# A nanobody against a Dethiosulfatibacter aminovorans amidohydrolase family protein

Target sequence: MDASIIFINGNIVTMDNGMIAEALAVENERILYVGDNSQAMKYLSVDTCVVNLKGKTITPVYNRTNPLGFIDDILREAAESNKDNRIYELLESMTLKASRDKKTGMIREGYLADIVVLDSNPLVLSFEMLESINLESVYIDGSLVYEATKREI

Starting nanobody (VHH) sequence: QVQLQESGGGLVQAGGSLRLSCAVSGSSFSDLDLDWYRQAPGKQRELVASLFSSGKANYADSVKGRFTITRDNAKNTVYLQMNSLKPEDTAVYYCHADPGDIPRRADDFGYWGQGTQVTVSS

The two are predicted to dock like this:
């Protein structure tokens, strides 16, 4: 099997039993592999594109109709749940809602490749720092649908 | 296309400081992710620091707290400030740029400078 896109050197927050991976391979609209860099690169072919994340973070998309709202969705979940602002638990709650009847909401082999690339890992930040995270790109059905525009100073 | 030229390398005593510069020519500087890599004799080239277009930076564990990557968009220049240098920092340092985290062909390695030697004496 050949990947269409391979992401390497990242923090892949899978929301699948707490697994954090470093690499992700996508075949067309679906996740082909999630795990380590060396195994992901075995799916490389002549037509494969590569993204070197350089330590950036990937999370699932939880809302396909508004995938750019990732940070706002976390803040809303926190307000509704009255939890201790433990971000992983907020993401678990969002995952349960997103993945009930679909193959979305997690980064797992066979699921849709609906992912957000972030410049920071929300799991290692304080809740107050969440708004400092920038969404770098978003993929839906394995296709790039958003890329942040750089601001000139 | 995009061209990169490093300067500022040299010989420095352990505990000393050095600032590397990389001049980037081309019309797309502000859109690039900018990186410093290094390669010591007999070792693989390794990522030292990245400065994302968002303004966020990542560092290798071996240099955190000692090295700082910055950019000057007016001069199209990226810097690596290296403090508290150790003999194990001795390497050729390479400036690197690419168009961020968009998918690229596997044979697209981005843009590389020629490298500048940093030697830290003990």
């Amino acid at each position: 099997m050949d990947a269409s896109i391979i992401f390497i050197n990242g923090n892949i927050v899978t929301m699948d039993n707490g697994m954090i991976a470093e690499a992700l391979a996508v075949e067309n609209e679906r996740i082909l592999y999630v795990g380590d860099n060396s195994q992901a690169m075995k799916y490389l072919s002549v037509d494969t594109c590569v993204v070197n994340l350089k330590g950036k973070t990937i999370t699932p998309v939880y809302n396909r109709t508004n995938p750019l709202g990732f940070i706002d969705d976390i803040l809303r979940e926190a307000a509704e749940s009255n939890k201790d602002n433990r971000i992983y638990e907020l993401l678990e709650s969002m995952t349960l809602k997103a993945s009930r009847d679909k193959k979305t909401g997690m980064i797992r082999e066979g699921y849709l490749a609906d992912i957000v690339v972030l410049d920071s890992n929300p799991l290692v930040l304080s809740f107050e720092m969440l708004e400092s995270i920038n969404l770098e790109s978003v993929y839906i059905d394995g296709s790039l649908v958003y890329e942040a525009t750089k601001r000139e100073i | 296309q995009v061209q990169l030229q490093e300067s500022g390398g040299g010989l420095v005593q352990a505990g000393g400081s050095l600032r590397l510069s990389c001049a980037v020519s081309g019309s797309s500087f502000s859109d690039l992710d900018l990186d410093w890599y290094r390669q010591a004799p007999g070792k693989q080239r390794e990522l030292v620091a990245s400065l994302f277009s968002s303004g966020k930076a990542n560092y290798a564990d071996s240099v955190k707290g000692r090295f700082t990557i910055t950019r000057d968009n007016a001069k199209n220049t990226v810097y690596l400030q290296m403090n508290s240098l150790k003999p194990e920092d001795t390497a050729v340092y390479y400036c690197h740029a690419d168009p961020g985290d968009i998918p690229r062909r596997a044979d697209d390695f981005g843009y590389w400078g020629q490298g500048t030697q940093v030697t830290v004496s003990s």

The site on this amidohydrolase family protein combined strands and loops. The binder's CDR1 and CDR2 met the target's K54 and K56, with CDR2 continuing toward D119. CDR3 ran past the target's E136 and E147, over I5, C49, V51 and Y139, and out to the loop carrying L44. Residues are numbered sequentially along each chain, not by an antibody scheme.

All structures and shifts in binding described here were computed, not measured. Each design was made from the best one so far, called the reference, and compared with it.

## CDR3 and its neighbor CDR2

The first design carried A106H in CDR3, where the alanine had rested against target L44. It was predicted to bind about as strongly as the reference, so the starting sequence kept that role. The histidine reached both L44 and V46, hydrogen-bonded to the backbone of S45 and V46, and paired its own backbone with T48. There was evidently room for a ring, though the cost of taking polar groups out of water may have offset the added contacts.

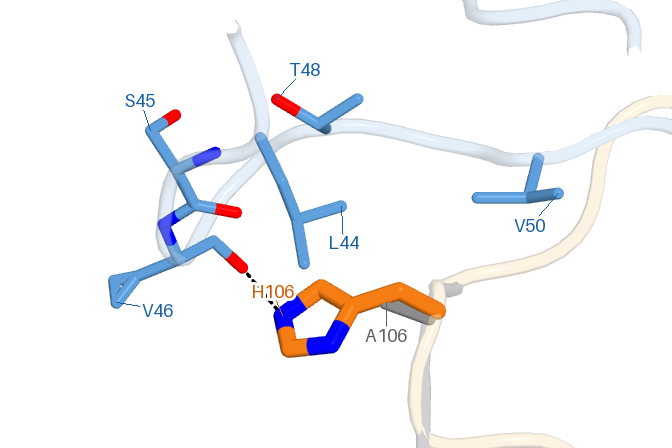
A106H beside target L44, S45, V46 and T48, with the old side chain gray, the new one orange and target residues blue. Throughout, dashed lines are the polar contacts of just the one model drawn; the text follows the consensus of the predictions, so the two can differ.

The next design combined S54N in CDR2 with D101R in CDR3. Binder S54 had hydrogen-bonded to target D119 and touched N134, while D101 had hydrogen-bonded to S137 close to the like charges of E136 and E147. With both changes, the binder was predicted to hold the target far more loosely. No reliable pose emerged. Arginine might seem suited to nearby glutamates, but it is long and target K56 was also close. Either change could have been responsible.

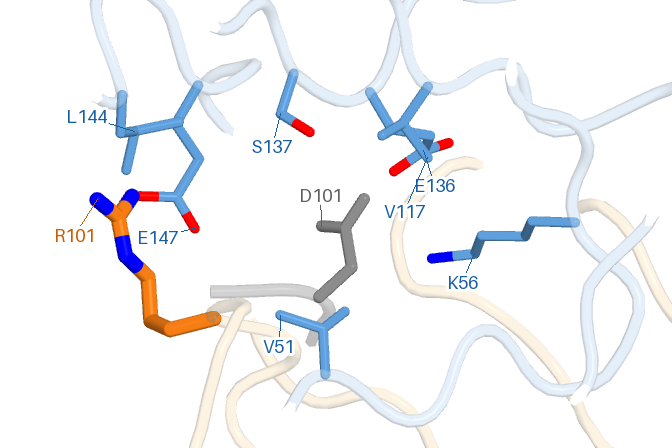
D101R overlaid on the earlier pose, near target K56, E136, S137 and E147.

I102N and R104F were made together in CDR3. The isoleucine had lain against target E147, and the arginine's backbone had hydrogen-bonded to that of V50. This variant performed far worse than the reference in the prediction. It could not be placed with confidence, so the effects of losing a nonpolar side chain and exchanging a charge for a ring remained unresolved.

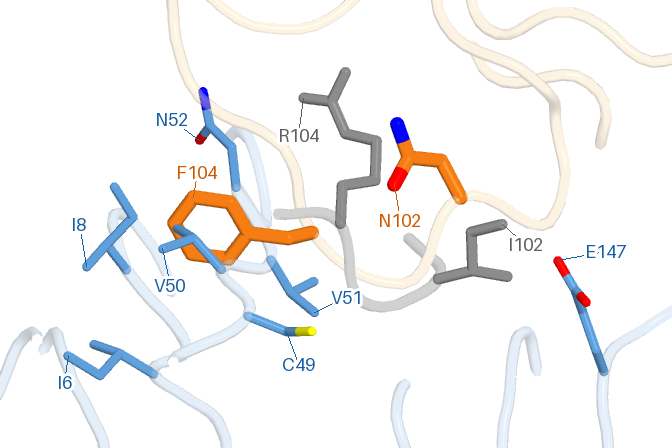
I102N and R104F overlaid on the earlier pose, near target C49, V50, V51 and E147.

## Around target K54 and K56

D33Y replaced a CDR1 aspartate that had formed a salt bridge with target K56. Relative to the reference, it made the predicted interaction much weaker, and the model found no dependable pose. Tyrosine removed the negative charge and added bulk, both plausibly unwelcome beside the target's lysines.

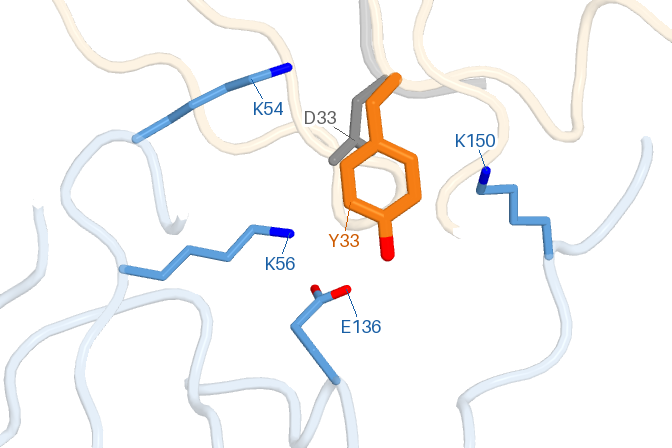
D33Y overlaid on the earlier pose, near target K54, K56 and E136.

S50N changed a CDR2 serine that had only grazed target K54. With asparagine there, the binder's engagement was expected to be severely impaired, and its placement became uncertain. The serine's faint contact did not explain so large a loss. A bigger side chain may have crowded the binder residues surrounding that lysine.

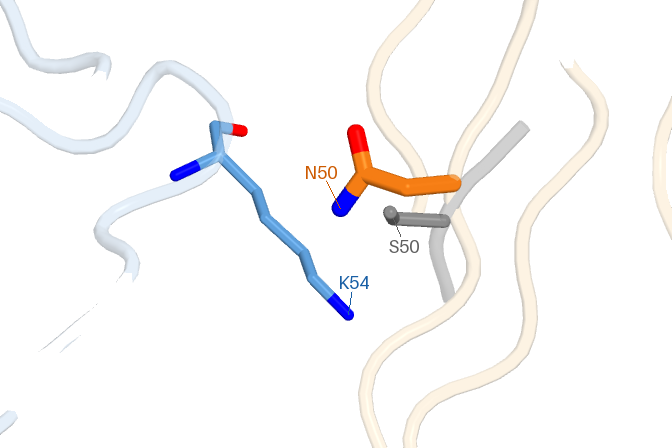
S50N beside target K54.

## The L44 loop and the lysine patch

A106Q put glutamine in place of the CDR3 alanine touching target L44. The binder was predicted to grip more loosely than the reference. Glutamine kept the L44 contact and hydrogen-bonded to the S45 backbone, but lacked histidine's contacts with V46 and T48. A flexible polar chain may have gained too little there to pay for being held still.

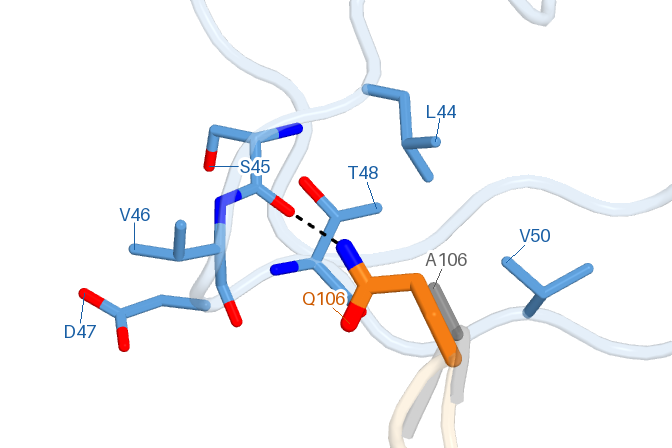
A106Q beside target L44, S45, V46 and T48.

Another design tested A106N at the same alanine next to target L44. It was computed to bind more weakly than the reference. Asparagine lay against target V50 and no longer against L44, suggesting that a short amide was a poor partner for the leucine.

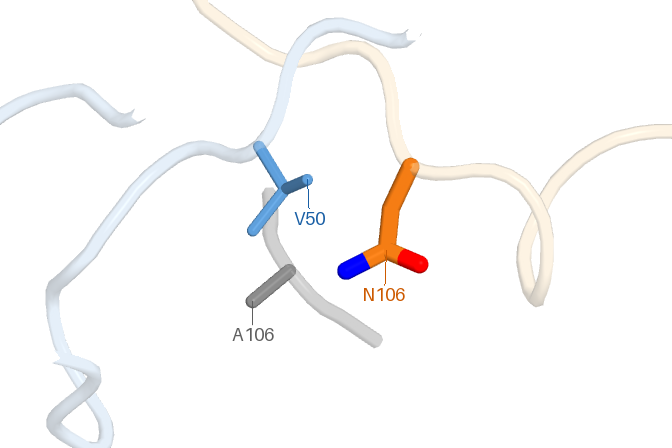
A106N near target V50, with the old binder overlaid on the new pose.

S30G and D33Q were paired in CDR1. The serine had made no lasting target contact, whereas the aspartate had formed the salt bridge to target K56. Once both were in place, predicted binding was far looser, with no trustworthy pose. As with D33Y, the lost charge was a likely cause, although glycine could also have made the loop too flexible.

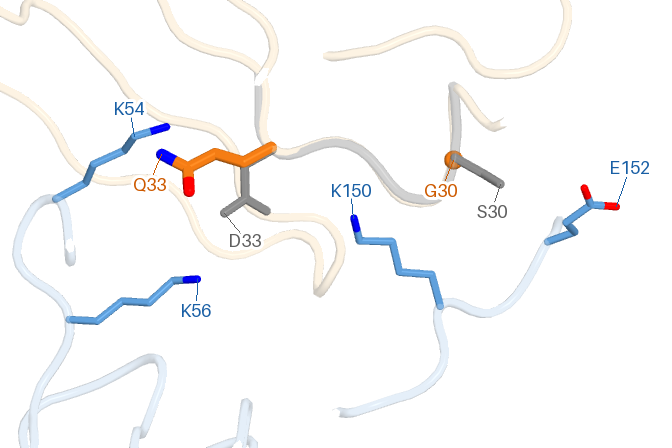
S30G and D33Q overlaid on the earlier pose, near target K54, K56 and K150.

## The surface from E136 to D119

D101S changed the CDR3 aspartate that had hydrogen-bonded to target S137 while sitting near E136 and E147. Against the target, this variant was predicted to perform better, and it became the reference. Serine hydrogen-bonded to target K56 and E136. The likely benefit was that a small neutral hydroxyl removed the repulsion and could partner a glutamate that the aspartate had opposed.

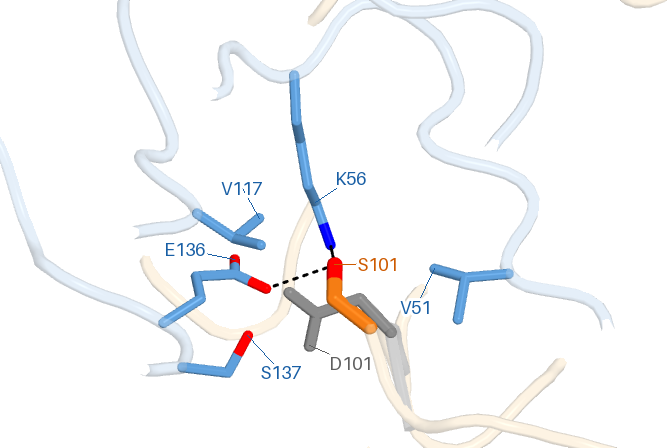
D101S among target K56, E136 and S137.

S101M then replaced that serine, with its hydrogen bonds to target K56 and E136. The change made the modelled interaction much weaker than the reference's. Methionine only leaned on K56, and binder S54 lost its contact with target N134. A long side chain with no hydroxyl apparently suited this polar spot badly.

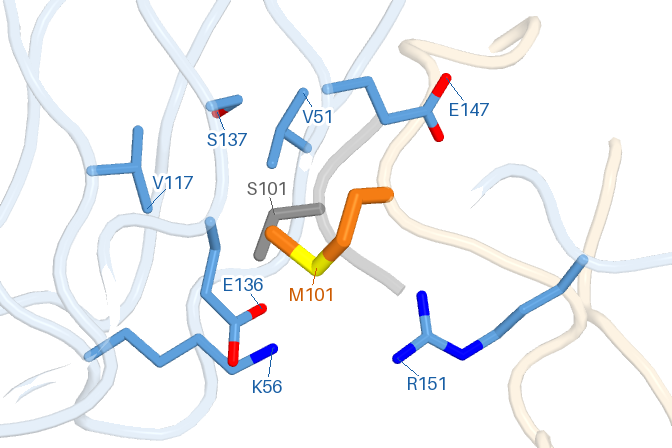
S101M among target K56, V117, E136 and S137.

The next design joined K56P in the binder's CDR2 with G100N in CDR3. The lysine had formed a salt bridge with target D119 and hydrogen bonds with S120 and the S132 backbone, while the glycine had just brushed the target's own K56. Engagement was expected to be greatly impaired. Proline still touched D119 but made none of the polar bonds, and asparagine only skimmed E136 and T149. Losing the lysine's network was a plausible cause, but neither change was tested alone.

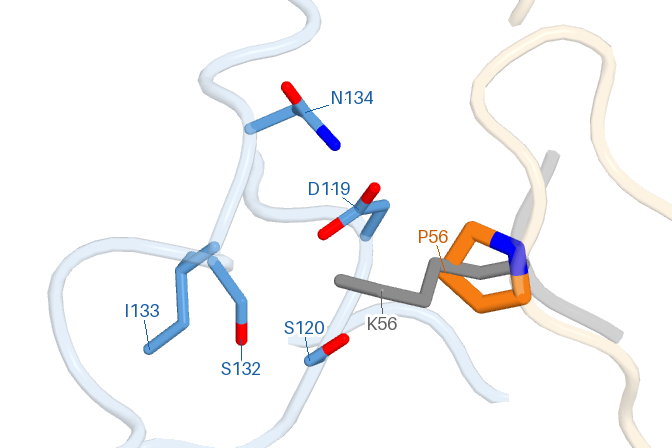
Binder K56P beside target D119, S120 and S132.

## CDR3 from L44 to Y139

R105P and A106F were introduced together. The arginine had made only glancing contact with target V46 and T48, and the alanine had touched L44. The binder was predicted to grip more tightly, and this design became the reference, keeping D101S as well.

Phenylalanine covered target L44 and V46 and paired its backbone with T48, while proline lay lightly near T48 and C49. Elsewhere, binder D33 gained contact with target K54, F52 with D119, and the S101 backbone hydrogen-bonded to Y139. A nonpolar ring may have suited the leucine and valine, and proline may have stiffened the loop. Histidine had made similar contacts without a gain, so phenylalanine could not be given sole credit.

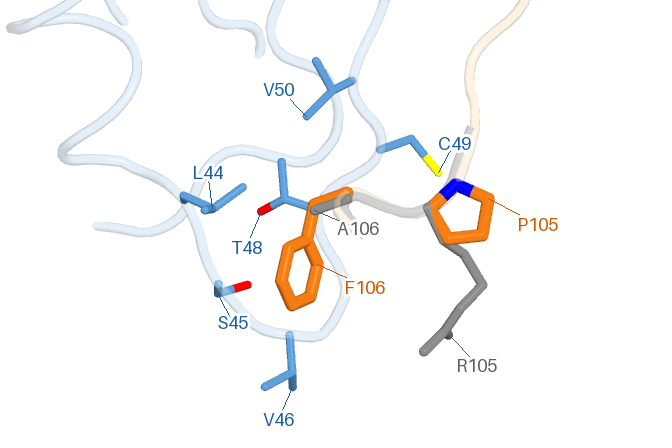
R105P and A106F along target L44, V46, T48 and C49.

S101T added a methyl group to a serine that now touched target V117, hydrogen-bonded to E136 and bonded through its backbone to Y139. The design was predicted to bind as strongly as the reference, which stayed in place. Threonine retained the V117 and Y139 contacts, also touched target V51 and K56, and hydrogen-bonded to S137 instead of E136. Either small hydroxyl side chain seemed to fit.

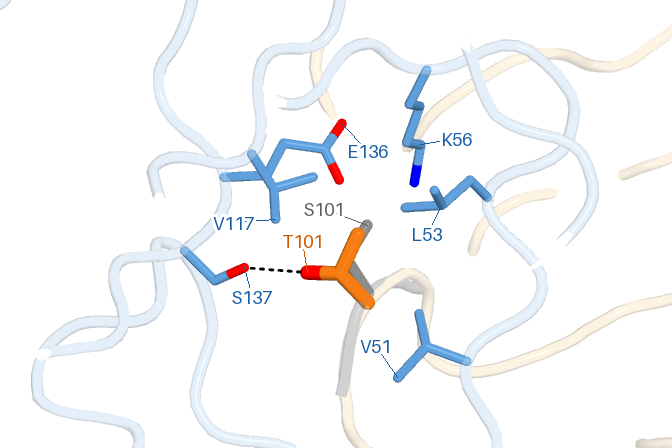
S101T among target V51, K56, V117, E136 and S137.

## CDR2 around target D119

S53H changed a CDR2 serine with no persistent target contact. With histidine, the binder was predicted to hold the target much as before, and the change was not kept. The ring hydrogen-bonded to target E136 and touched T149. Binder D33 moved away from the like charge of E136 but lost its packing against target K54, and binder S54 lost its packing against D119. These gains and losses may have cancelled.

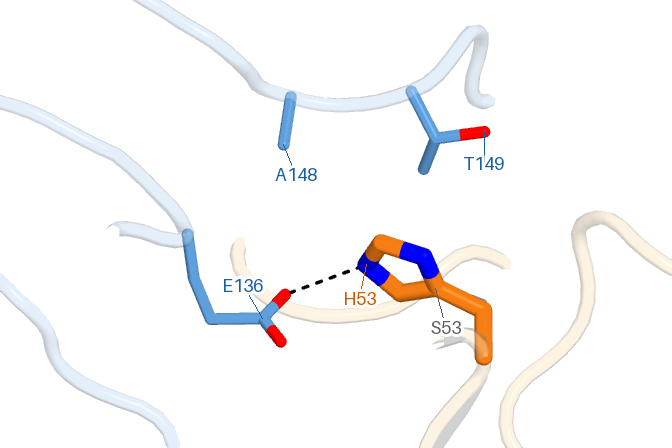
S53H beside target E136, A148 and T149.

F52L replaced the CDR2 ring that had lain against target K54, K56 and D119. The variant performed far worse than the reference in the prediction and had no well-defined pose. Leucine is also nonpolar, but it probably could not replace the broad, flat surface that phenylalanine offered the lysine chains.

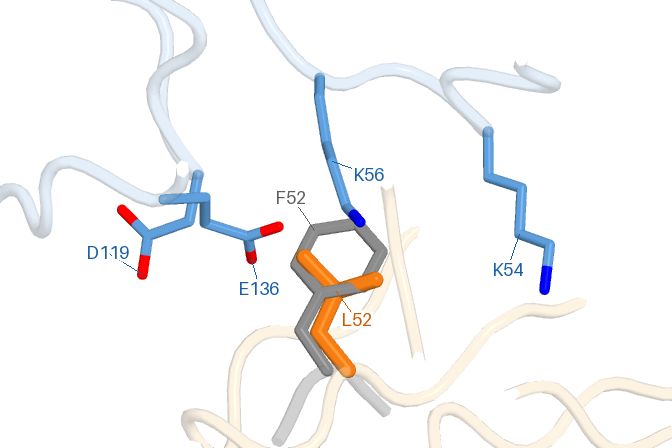
F52L beside target K54, K56 and D119.

S54P changed the binder serine that had hydrogen-bonded to target D119 and nestled against D119 and N134. It made the predicted interaction much weaker. Proline touched target R151 instead, and the interface rearranged. Binder S53 took up a hydrogen bond to D119, S50 pressed against target K54, D33 swapped its salt bridge with K54 for one with K150, and S101 lost its bond to E136. With no hydrogen-bond donor and a constrained backbone, proline probably unsettled the placement of CDR2.

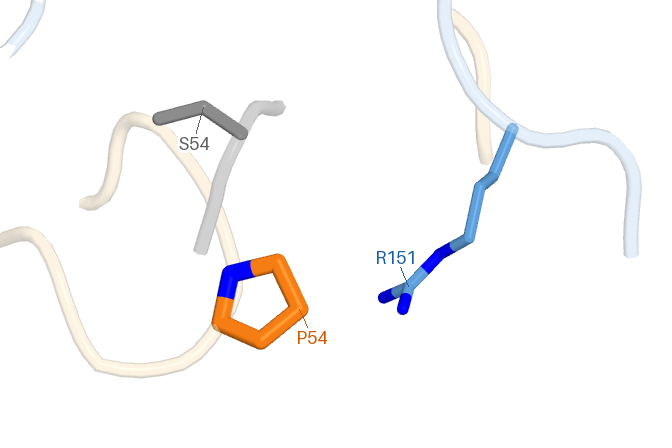
S54P near target R151, with the old binder overlaid on the new pose.

## CDR3 against the target's strands

P103A replaced the proline seated against target I5, C49, V51 and Y139. The binder's engagement was expected to be badly impaired. Alanine hardly reached those residues, binder S101 lost its backbone bond to Y139, and D33 lost its packing against target K54. The proline ring likely both filled this nonpolar patch and held CDR3 in shape.

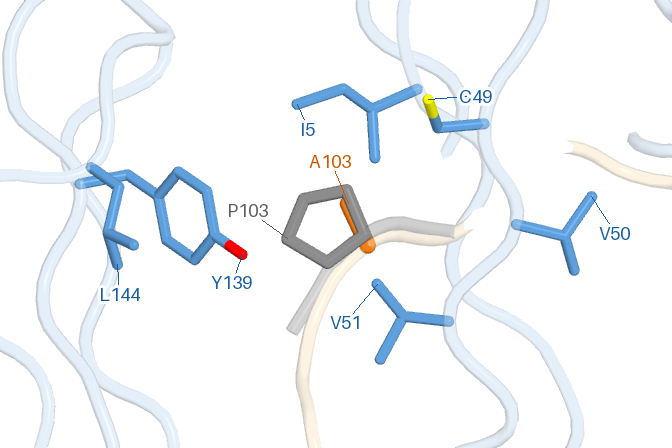
P103A against target I5, C49, V51 and Y139.

S101G removed the side chain of the serine that had contacted target V117, E136 and Y139. The binder was predicted to grip far more loosely than the reference. Glycine made only faint contact with target V51 and K56, the pose shifted, and binder F52 and S54 no longer packed against D119. Simply being small and neutral was apparently not enough: the hydroxyl, or a less flexible backbone, seemed to matter too.

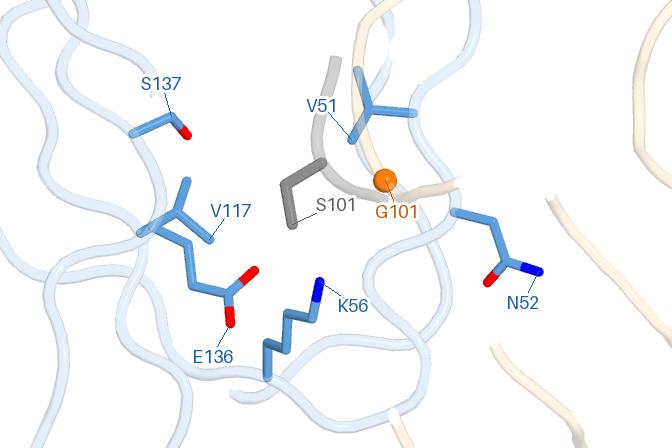
S101G among target V51, K56, V117 and E136.

## The resulting interface

The best design overall carried D101S, R105P and A106F. It was predicted to bind far better than the starting nanobody, with a confidently modelled interface.

Final sequence: QVQLQESGGGLVQAGGSLRLSCAVSGSSFSDLDLDWYRQAPGKQRELVASLFSSGKANYADSVKGRFTITRDNAKNTVYLQMNSLKPEDTAVYYCHADPGSIPRPFDDFGYWGQGTQVTVSS

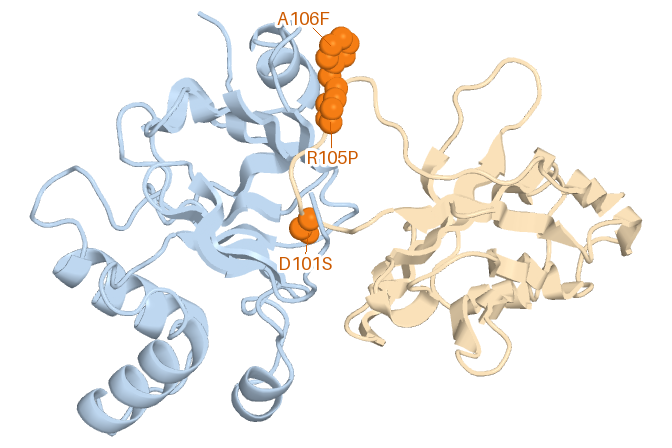
The whole final complex, with the target pale blue, the binder pale orange and side chains that differ from the start shown as orange spheres.

Around the target's K54 and K56, the predictions favored negative charge beside an aromatic ring. Binder D33 formed salt bridges with both lysines, D35 and D98 paired with K54 (neither was varied), and F52 lay across the lysine chains. Toward target D119, the models favored keeping the binder's S54 hydroxyl and K56 charge, although that lysine was only replaced alongside another change.

In CDR3, the predictions favored a small, neutral hydroxyl residue at 101, serine or threonine, near target E136 and S137. They favored proline at 103 against the nonpolar strand surface, followed by backbone pairing from binder 104 and 106 to target V50 and T48. At the L44 and V46 loop, they favored P105 and F106 as a pair.

The predictions argued against replacing binder D33 with a neutral residue, putting asparagine at 50, leucine at 52 or proline at 54, and trimming P103. They also disfavored aspartate, methionine or glycine at 101 and amide side chains at 106. Extra contacts alone, like those made by histidine at 53 or 106, did not raise predicted binding.